Side-chain requirements for a minibinder against a bacterial PIN-like domain

A binder for this site on a bacterial PIN-like domain-containing protein must cover a largely helical surface on which aromatic and aliphatic groups lie among charged and polar ones. The chemical problem is to shield the former from water without leaving the latter short of partners.

The target sequence is: MNPKLLLVDFENVQQVDLARLDDTFEIIIFVGASQKSIPIELVTTAQKLGSRIEWQRVDAHGSNALDFFIACQLGRALEKSPHLQCIVLSKDKGFDPLLRHLIKSGLKCRRLNSLLELDPKTTTQPEEPNYKRVIEVLSKSDKKSRPRKRKTLSQHISSIFQKKLQQAEVDRIIDILFANKMISETNGAITYEF

The starting binder, of 93 residues, is: GETKEEKKENKKRRKELKKEGEKFYKYVEKVLEKYEGKKGWSEILALYVLAKSRFDALVKANDTSKDAVQKLEDFAYYADMLREIIEDFLARN

All structures and outcomes described here come from computation, and none from measurement. In the starting model, binder helix 2 runs from target E79 and R76, across A71 and F68, to D67, while helix 3 meets target N64, A65 and F68. Each mutant is built on and compared with the template, meaning the best design up to that point.

The first mutant, E43K+A46T, alters helix 2, where E43 forms a salt bridge with target R76 and A46 rests against target A71. The predicted annotation is strongly affinity-reducing, and the template is unchanged. K43 touches target C72 but makes no salt bridge, while T46 reaches target A71, G75, L98 and L102. Charge reversal beside an arginine is a likely cost, and the added threonine contacts may reflect crowding.

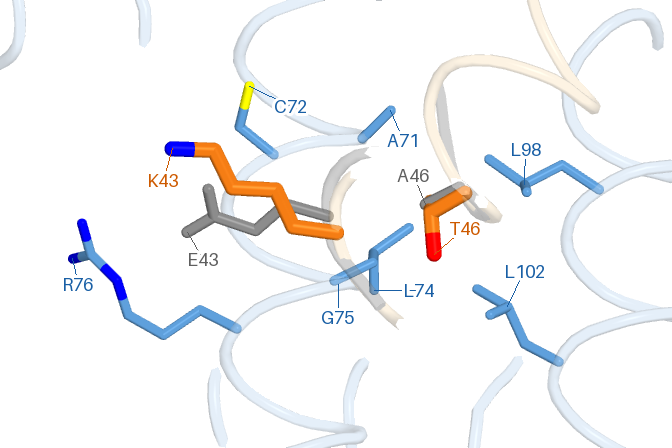
E43K+A46T near target A71, C72 and R76, with old side chains in gray, new ones in orange and target residues in blue. The close-ups each come from a single predicted structure, whose polar contacts are dashed; some don't hold up in repeat predictions, and the text doesn't count them.

G40Y+I85E changes a loop glycine whose backbone hydrogen-bonds to target E79, and a helix 3 isoleucine with no persistent target contact. With the binder so modified, its predicted affinity holds steady, and neither mutation is kept. Y40 preserves the hydrogen bond, presumably because it needs no particular side chain, and E85 now meets target F68.

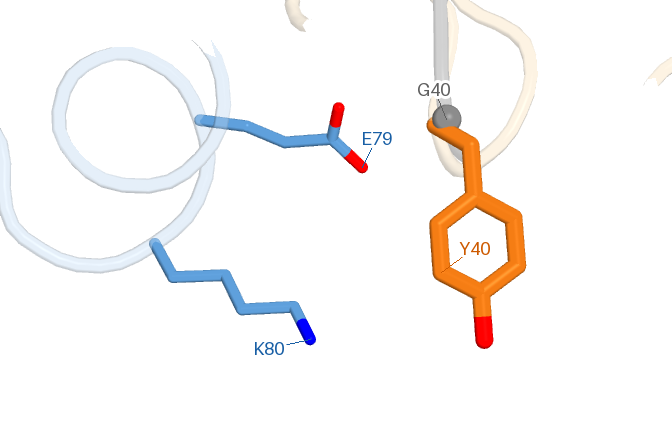
G40Y beside target E79 and K80.

R54W+Y77Q replaces a helix 2 arginine that pairs with target D67 and D92, hydrogen-bonds to N64 and touches G94, along with a helix 3 tyrosine that grazes target A60 and H61. Modelled binding strength seems lower than for the template, which stays. W54 contacts only target N64, and Q77 remains peripheral. The loss of a positive charge at an acidic patch is the likeliest explanation.

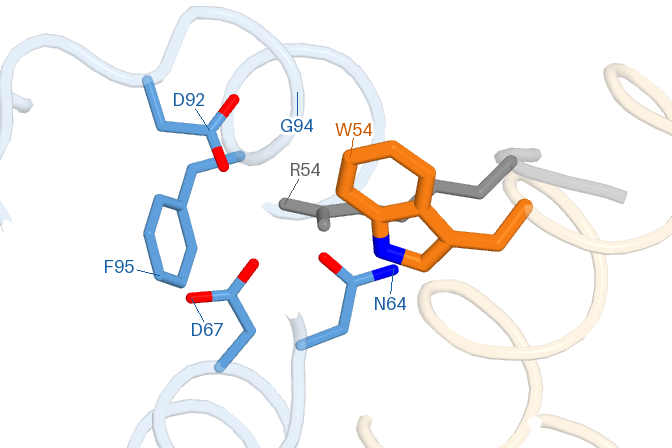
R54W among target N64, D67, D92 and G94.

In S42Y+A46G, the original serine, early in helix 2, lies against target G75, L78 and E79, and the alanine against target A71. Computed binding comes out far weaker than for the template, and the pair is discarded. The binder cannot be placed reliably, so there are no new contacts to interpret. Tyrosine may be too large for this close approach, and glycine may loosen the helix.

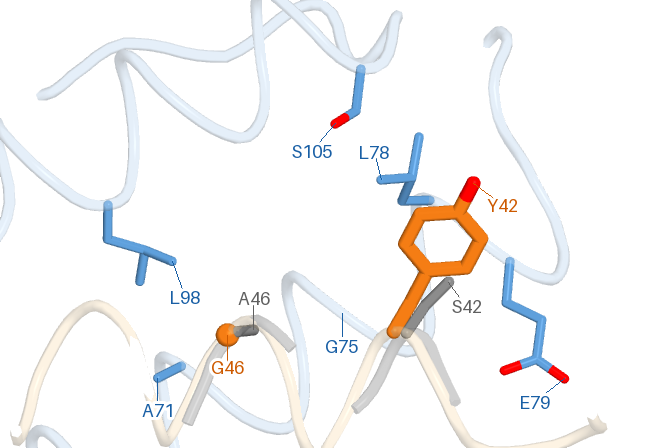
S42Y+A46G with target A71, G75, L78 and E79.

L50F+Y78F concerns a helix 2 leucine seated on target D67, F68 and A71, and a helix 3 tyrosine that covers target N64, A65 and F68 and hydrogen-bonds to the backbone of the first two. The prediction marks the pair as strongly affinity-reducing, and it is dropped. F78 keeps its packing without the hydrogen bonds. F50 exchanges target F68 for L98, while binder A46 loses target A71, suggesting that the larger ring disturbs the seating of helix 2.

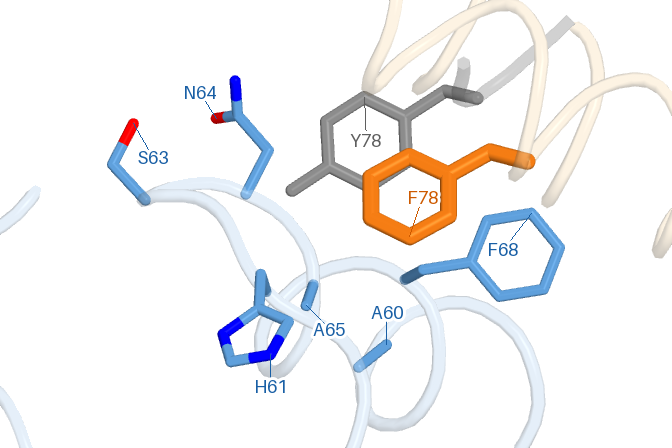
Y78F near target N64, A65 and F68.

S42D+L45F changes the serine whose backbone bonds to target E79, and a helix 2 leucine lying on target H101. Through these mutations the predicted affinity falls steeply, and the template stands. F45 retains the histidine contact, but D42 loses the hydrogen bond and puts a negative charge near target E79. Repulsion between the carboxylates probably contributes.

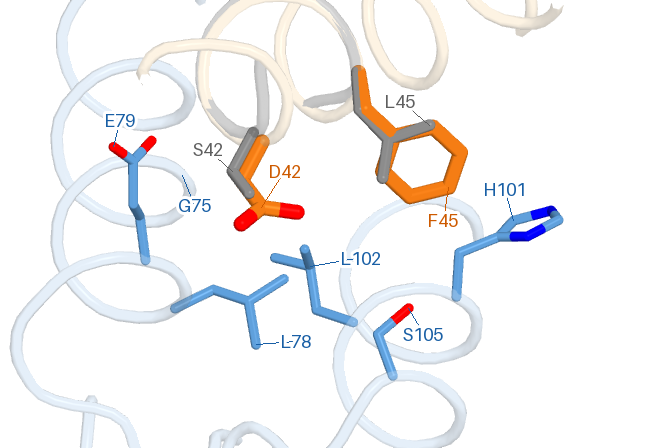
S42D+L45F with target L78, E79 and H101.

Y78V+L82A shortens two helix 3 residues, the tyrosine bonded to the backbone of target N64 and A65 and a leucine at the fringe of target F68. Modelled binding comes out about equal to that of the template, which is retained. V78 only brushes target F68, and A82 has no stable contact. The tyrosine's hydrogen bonds thus appear dispensable, which points toward position 50 in the earlier L50F+Y78F result.

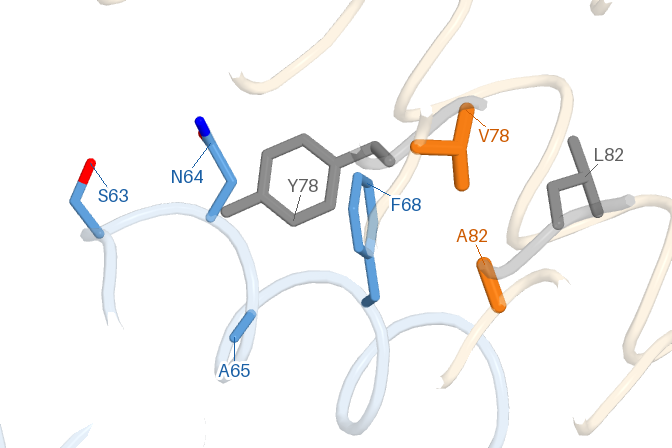
Y78V+L82A near target N64, A65 and F68.

L82F alone enlarges that same leucine at the edge of target F68. Its computed annotation is affinity-neutral, and it is not adopted. F82 finds no lasting partner, so the ring probably adds little buried surface. A backbone hydrogen bond appears between binder W41 and target E79 without evident benefit.

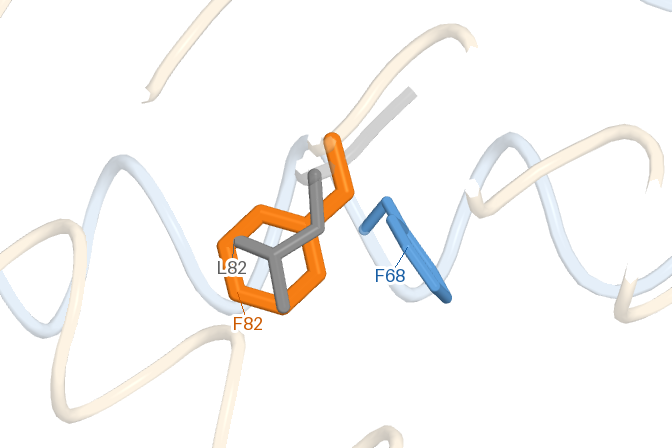
L82F and target F68.

W41K+D74L replaces a helix 2 tryptophan in marginal contact with target E79 and a helix 3 aspartate with no consistent target contact. The binder's expected affinity falls with this modification, and the template is kept. K41 stays marginal, L74 meets target N64, and binder A46 loses target A71. Leucine may suit this polar neighbourhood poorly, or the tryptophan may support the binder's fold; the contacts do not decide.

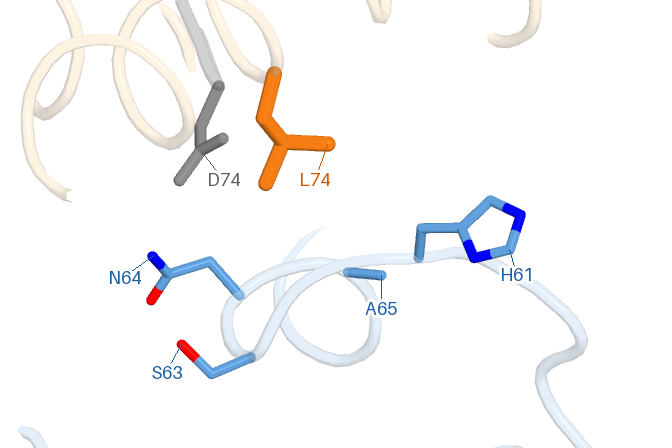
D74L among target H61, S63, N64 and A65.

A46L+R54Y alters the alanine on target A71 and the arginine paired with target D67 and D92. Predicted binding strength seems much lower than for the template, and both mutations are set aside. No dependable arrangement of the complex emerges. Crowding at position 46 and loss of charge at position 54 are both plausible causes.

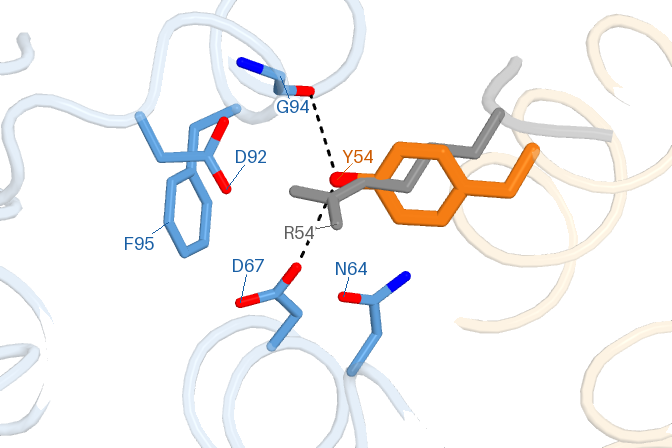
R54Y with target N64, D67 and D92.

E43Q+A46M removes the charge facing target R76 and lengthens the side chain on target A71. Computed binding comes out far weaker, leaving the template in place. Again the binder's position is too uncertain to analyse. Threonine, glycine, leucine and methionine at position 46 all accompany large losses, consistent with an alanine-sized space, although none is tested alone.

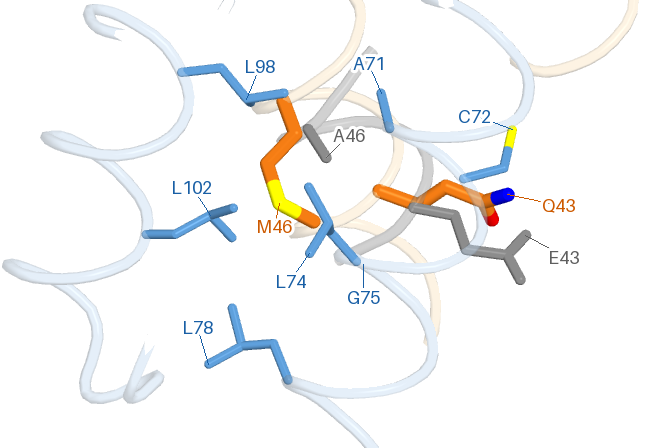
E43Q+A46M near target A71, C72, G75 and L102.

F75L+Y78L replaces two helix 3 aromatics, a phenylalanine that skims target N64 and the tyrosine over target N64, A65 and F68. The predicted annotation is affinity-enhancing, and this mutant becomes the template. Binder L75 still only skims target N64, and binder L78 rests on target F68 without the former hydrogen bonds. These sparser contacts do not explain the gain. Leucine may fit more easily or favor the helix, but neither mutation can be credited separately.

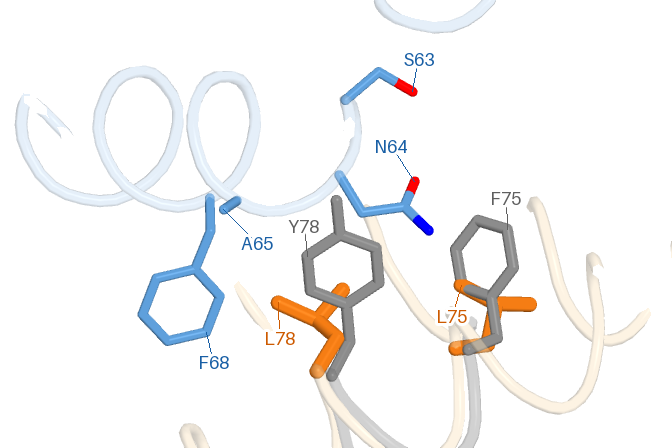
F75L+Y78L beside target N64, A65 and F68.

E43T+L50V acts on a template in which E43 touches target C72 and pairs with R76, while L50 lies on target D67 and A71. With these changes the modelled affinity falls sharply, and they are not retained. T43 keeps only target C72, whereas V50 keeps both of its partners. The missing salt bridge is a likely cause, as with lysine and glutamine at position 43, and two β-branched residues may also strain the helix.

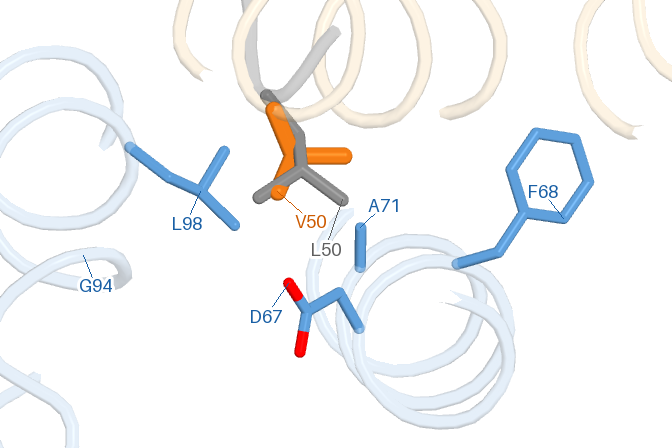
L50V with target D67, F68 and A71.

G40R places arginine at the loop position whose backbone bonds to target E79. Predicted binding strength seems level with the template, so glycine remains. R40 keeps that bond but forms no salt bridge, and binder S42 loses its own bond to the same glutamate. As with tyrosine, the side chain at position 40 appears to matter little.

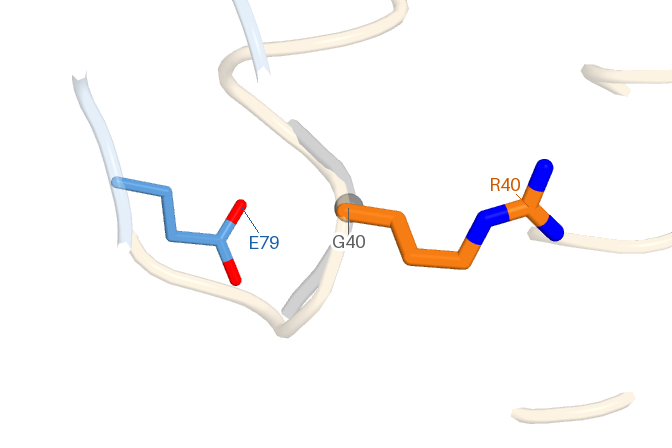
G40R and target E79.

S42G+L47G removes two helix 2 side chains, the serine against target G75, L78 and E79 and a leucine against target F68, A71 and C72. Computed binding comes out stronger than for the template, and both mutations are carried forward. G42 preserves the backbone bond to target E79, while G47 scarcely reaches the target. Binder L50 gains target F68, and binder L78 gains target N64. Less bulk may let the helices settle more closely, though the two contributions cannot be separated.

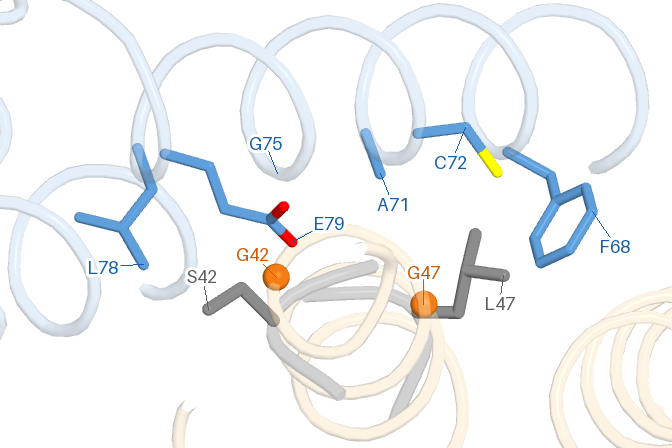
S42G+L47G with target F68, A71, C72, G75 and E79.

G47I+V49N changes the new glycine, which lightly touches target F68 and A71, and a helix 2 valine on target L98 and H101. The pair is annotated as affinity-reducing in the prediction and is discarded. I47 contacts target F68 and C72, while binder L50 loses target F68. N49 keeps the valine's partners and adds a hydrogen bond to target H101. That bond may not repay the cost of burying an amide, and renewed bulk at position 47 may also interfere.

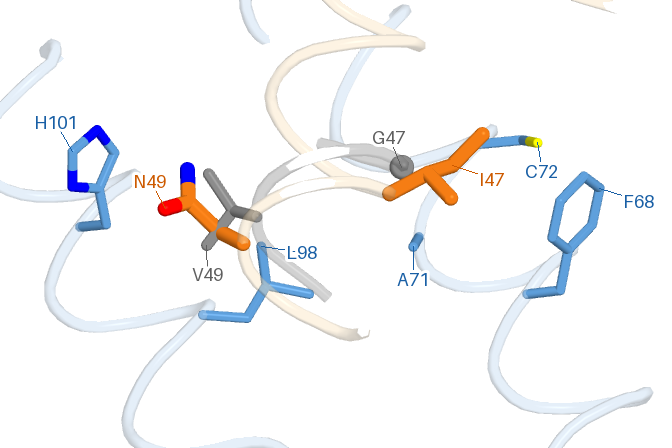
G47I+V49N near target F68, C72, L98 and H101.

A51L enlarges a helix 2 alanine that has no regular contact with the target. Through this single mutation the predicted affinity rises, and the mutant becomes the template. L51 reaches target F68, probably burying more of its ring. Nearby, binder R54 gains a hydrogen bond to the backbone of target G94, and binder L75 and L78 gain target N64 and A65 respectively, while binder M81 and I85 withdraw from target F68.

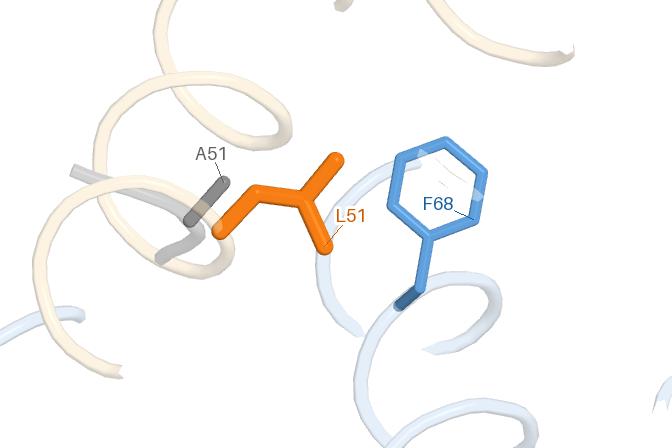
A51L and target F68.

K39V+V49I alters a loop lysine that grazes target E79 and the valine on target L98 and H101. Modelled binding strength seems level with the template, which is unchanged. V39 remains peripheral and I49 keeps both partners, although binder L45 loses target H101. Position 49 apparently tolerates a slightly larger aliphatic group without profiting from it.

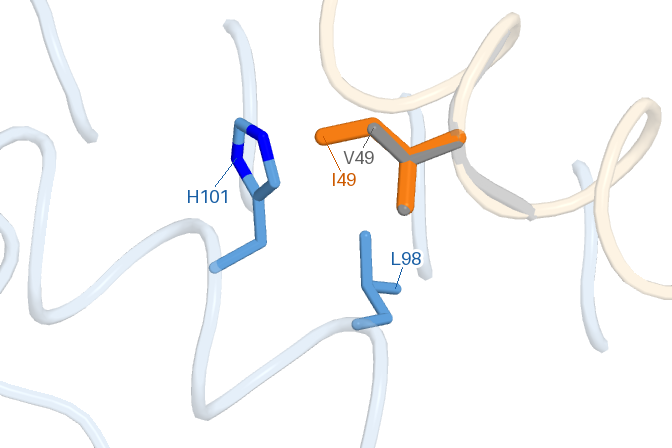
V49I beside target L98 and H101.

The best design overall carries S42G+L47G+A51L+F75L+Y78L. It is predicted to bind far better than the starting design, and its interface is modelled with confidence.

Its sequence is: GETKEEKKENKKRRKELKKEGEKFYKYVEKVLEKYEGKKGWGEILAGYVLLKSRFDALVKANDTSKDAVQKLEDLAYLADMLREIIEDFLARN

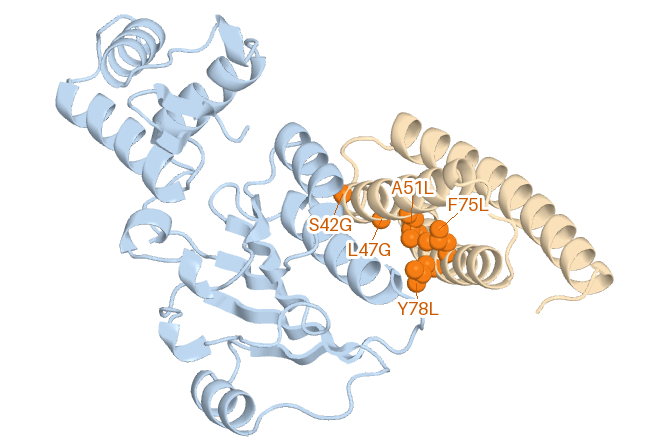
The whole final complex, with the target in pale blue, the binder in pale orange and side chains that differ from the start as orange spheres.

The predictions favor a binder whose helix 2 presents a nonpolar centre between two complementary charges, E43 for target R76 and R54 for target D67. Between them, the preferred residues are alanine at 46 against target A71 and L102, valine or isoleucine at 49 against target L98 and H101, and leucines at 50 and 51 around target F68. Leucine at 78 adds to that cover from helix 3, accompanied by leucine at 75. Target E79 is held by the backbone of binder positions 40 to 42, and glycines at 42 and 47 are favored as a pair. Of the gains, only that from leucine at 51 is isolated by a single mutation.

The predictions argue against removing either flanking charge, placing a bulky or acidic residue at 42, or changing the size of the residues at 46 and 50, and more tentatively against a polar residue at 49. These cautions all rest on paired mutations. Overall, the modelled site favors close aliphatic packing and matched charges, and an extra contact or hydrogen bond is not in itself a sign of improvement.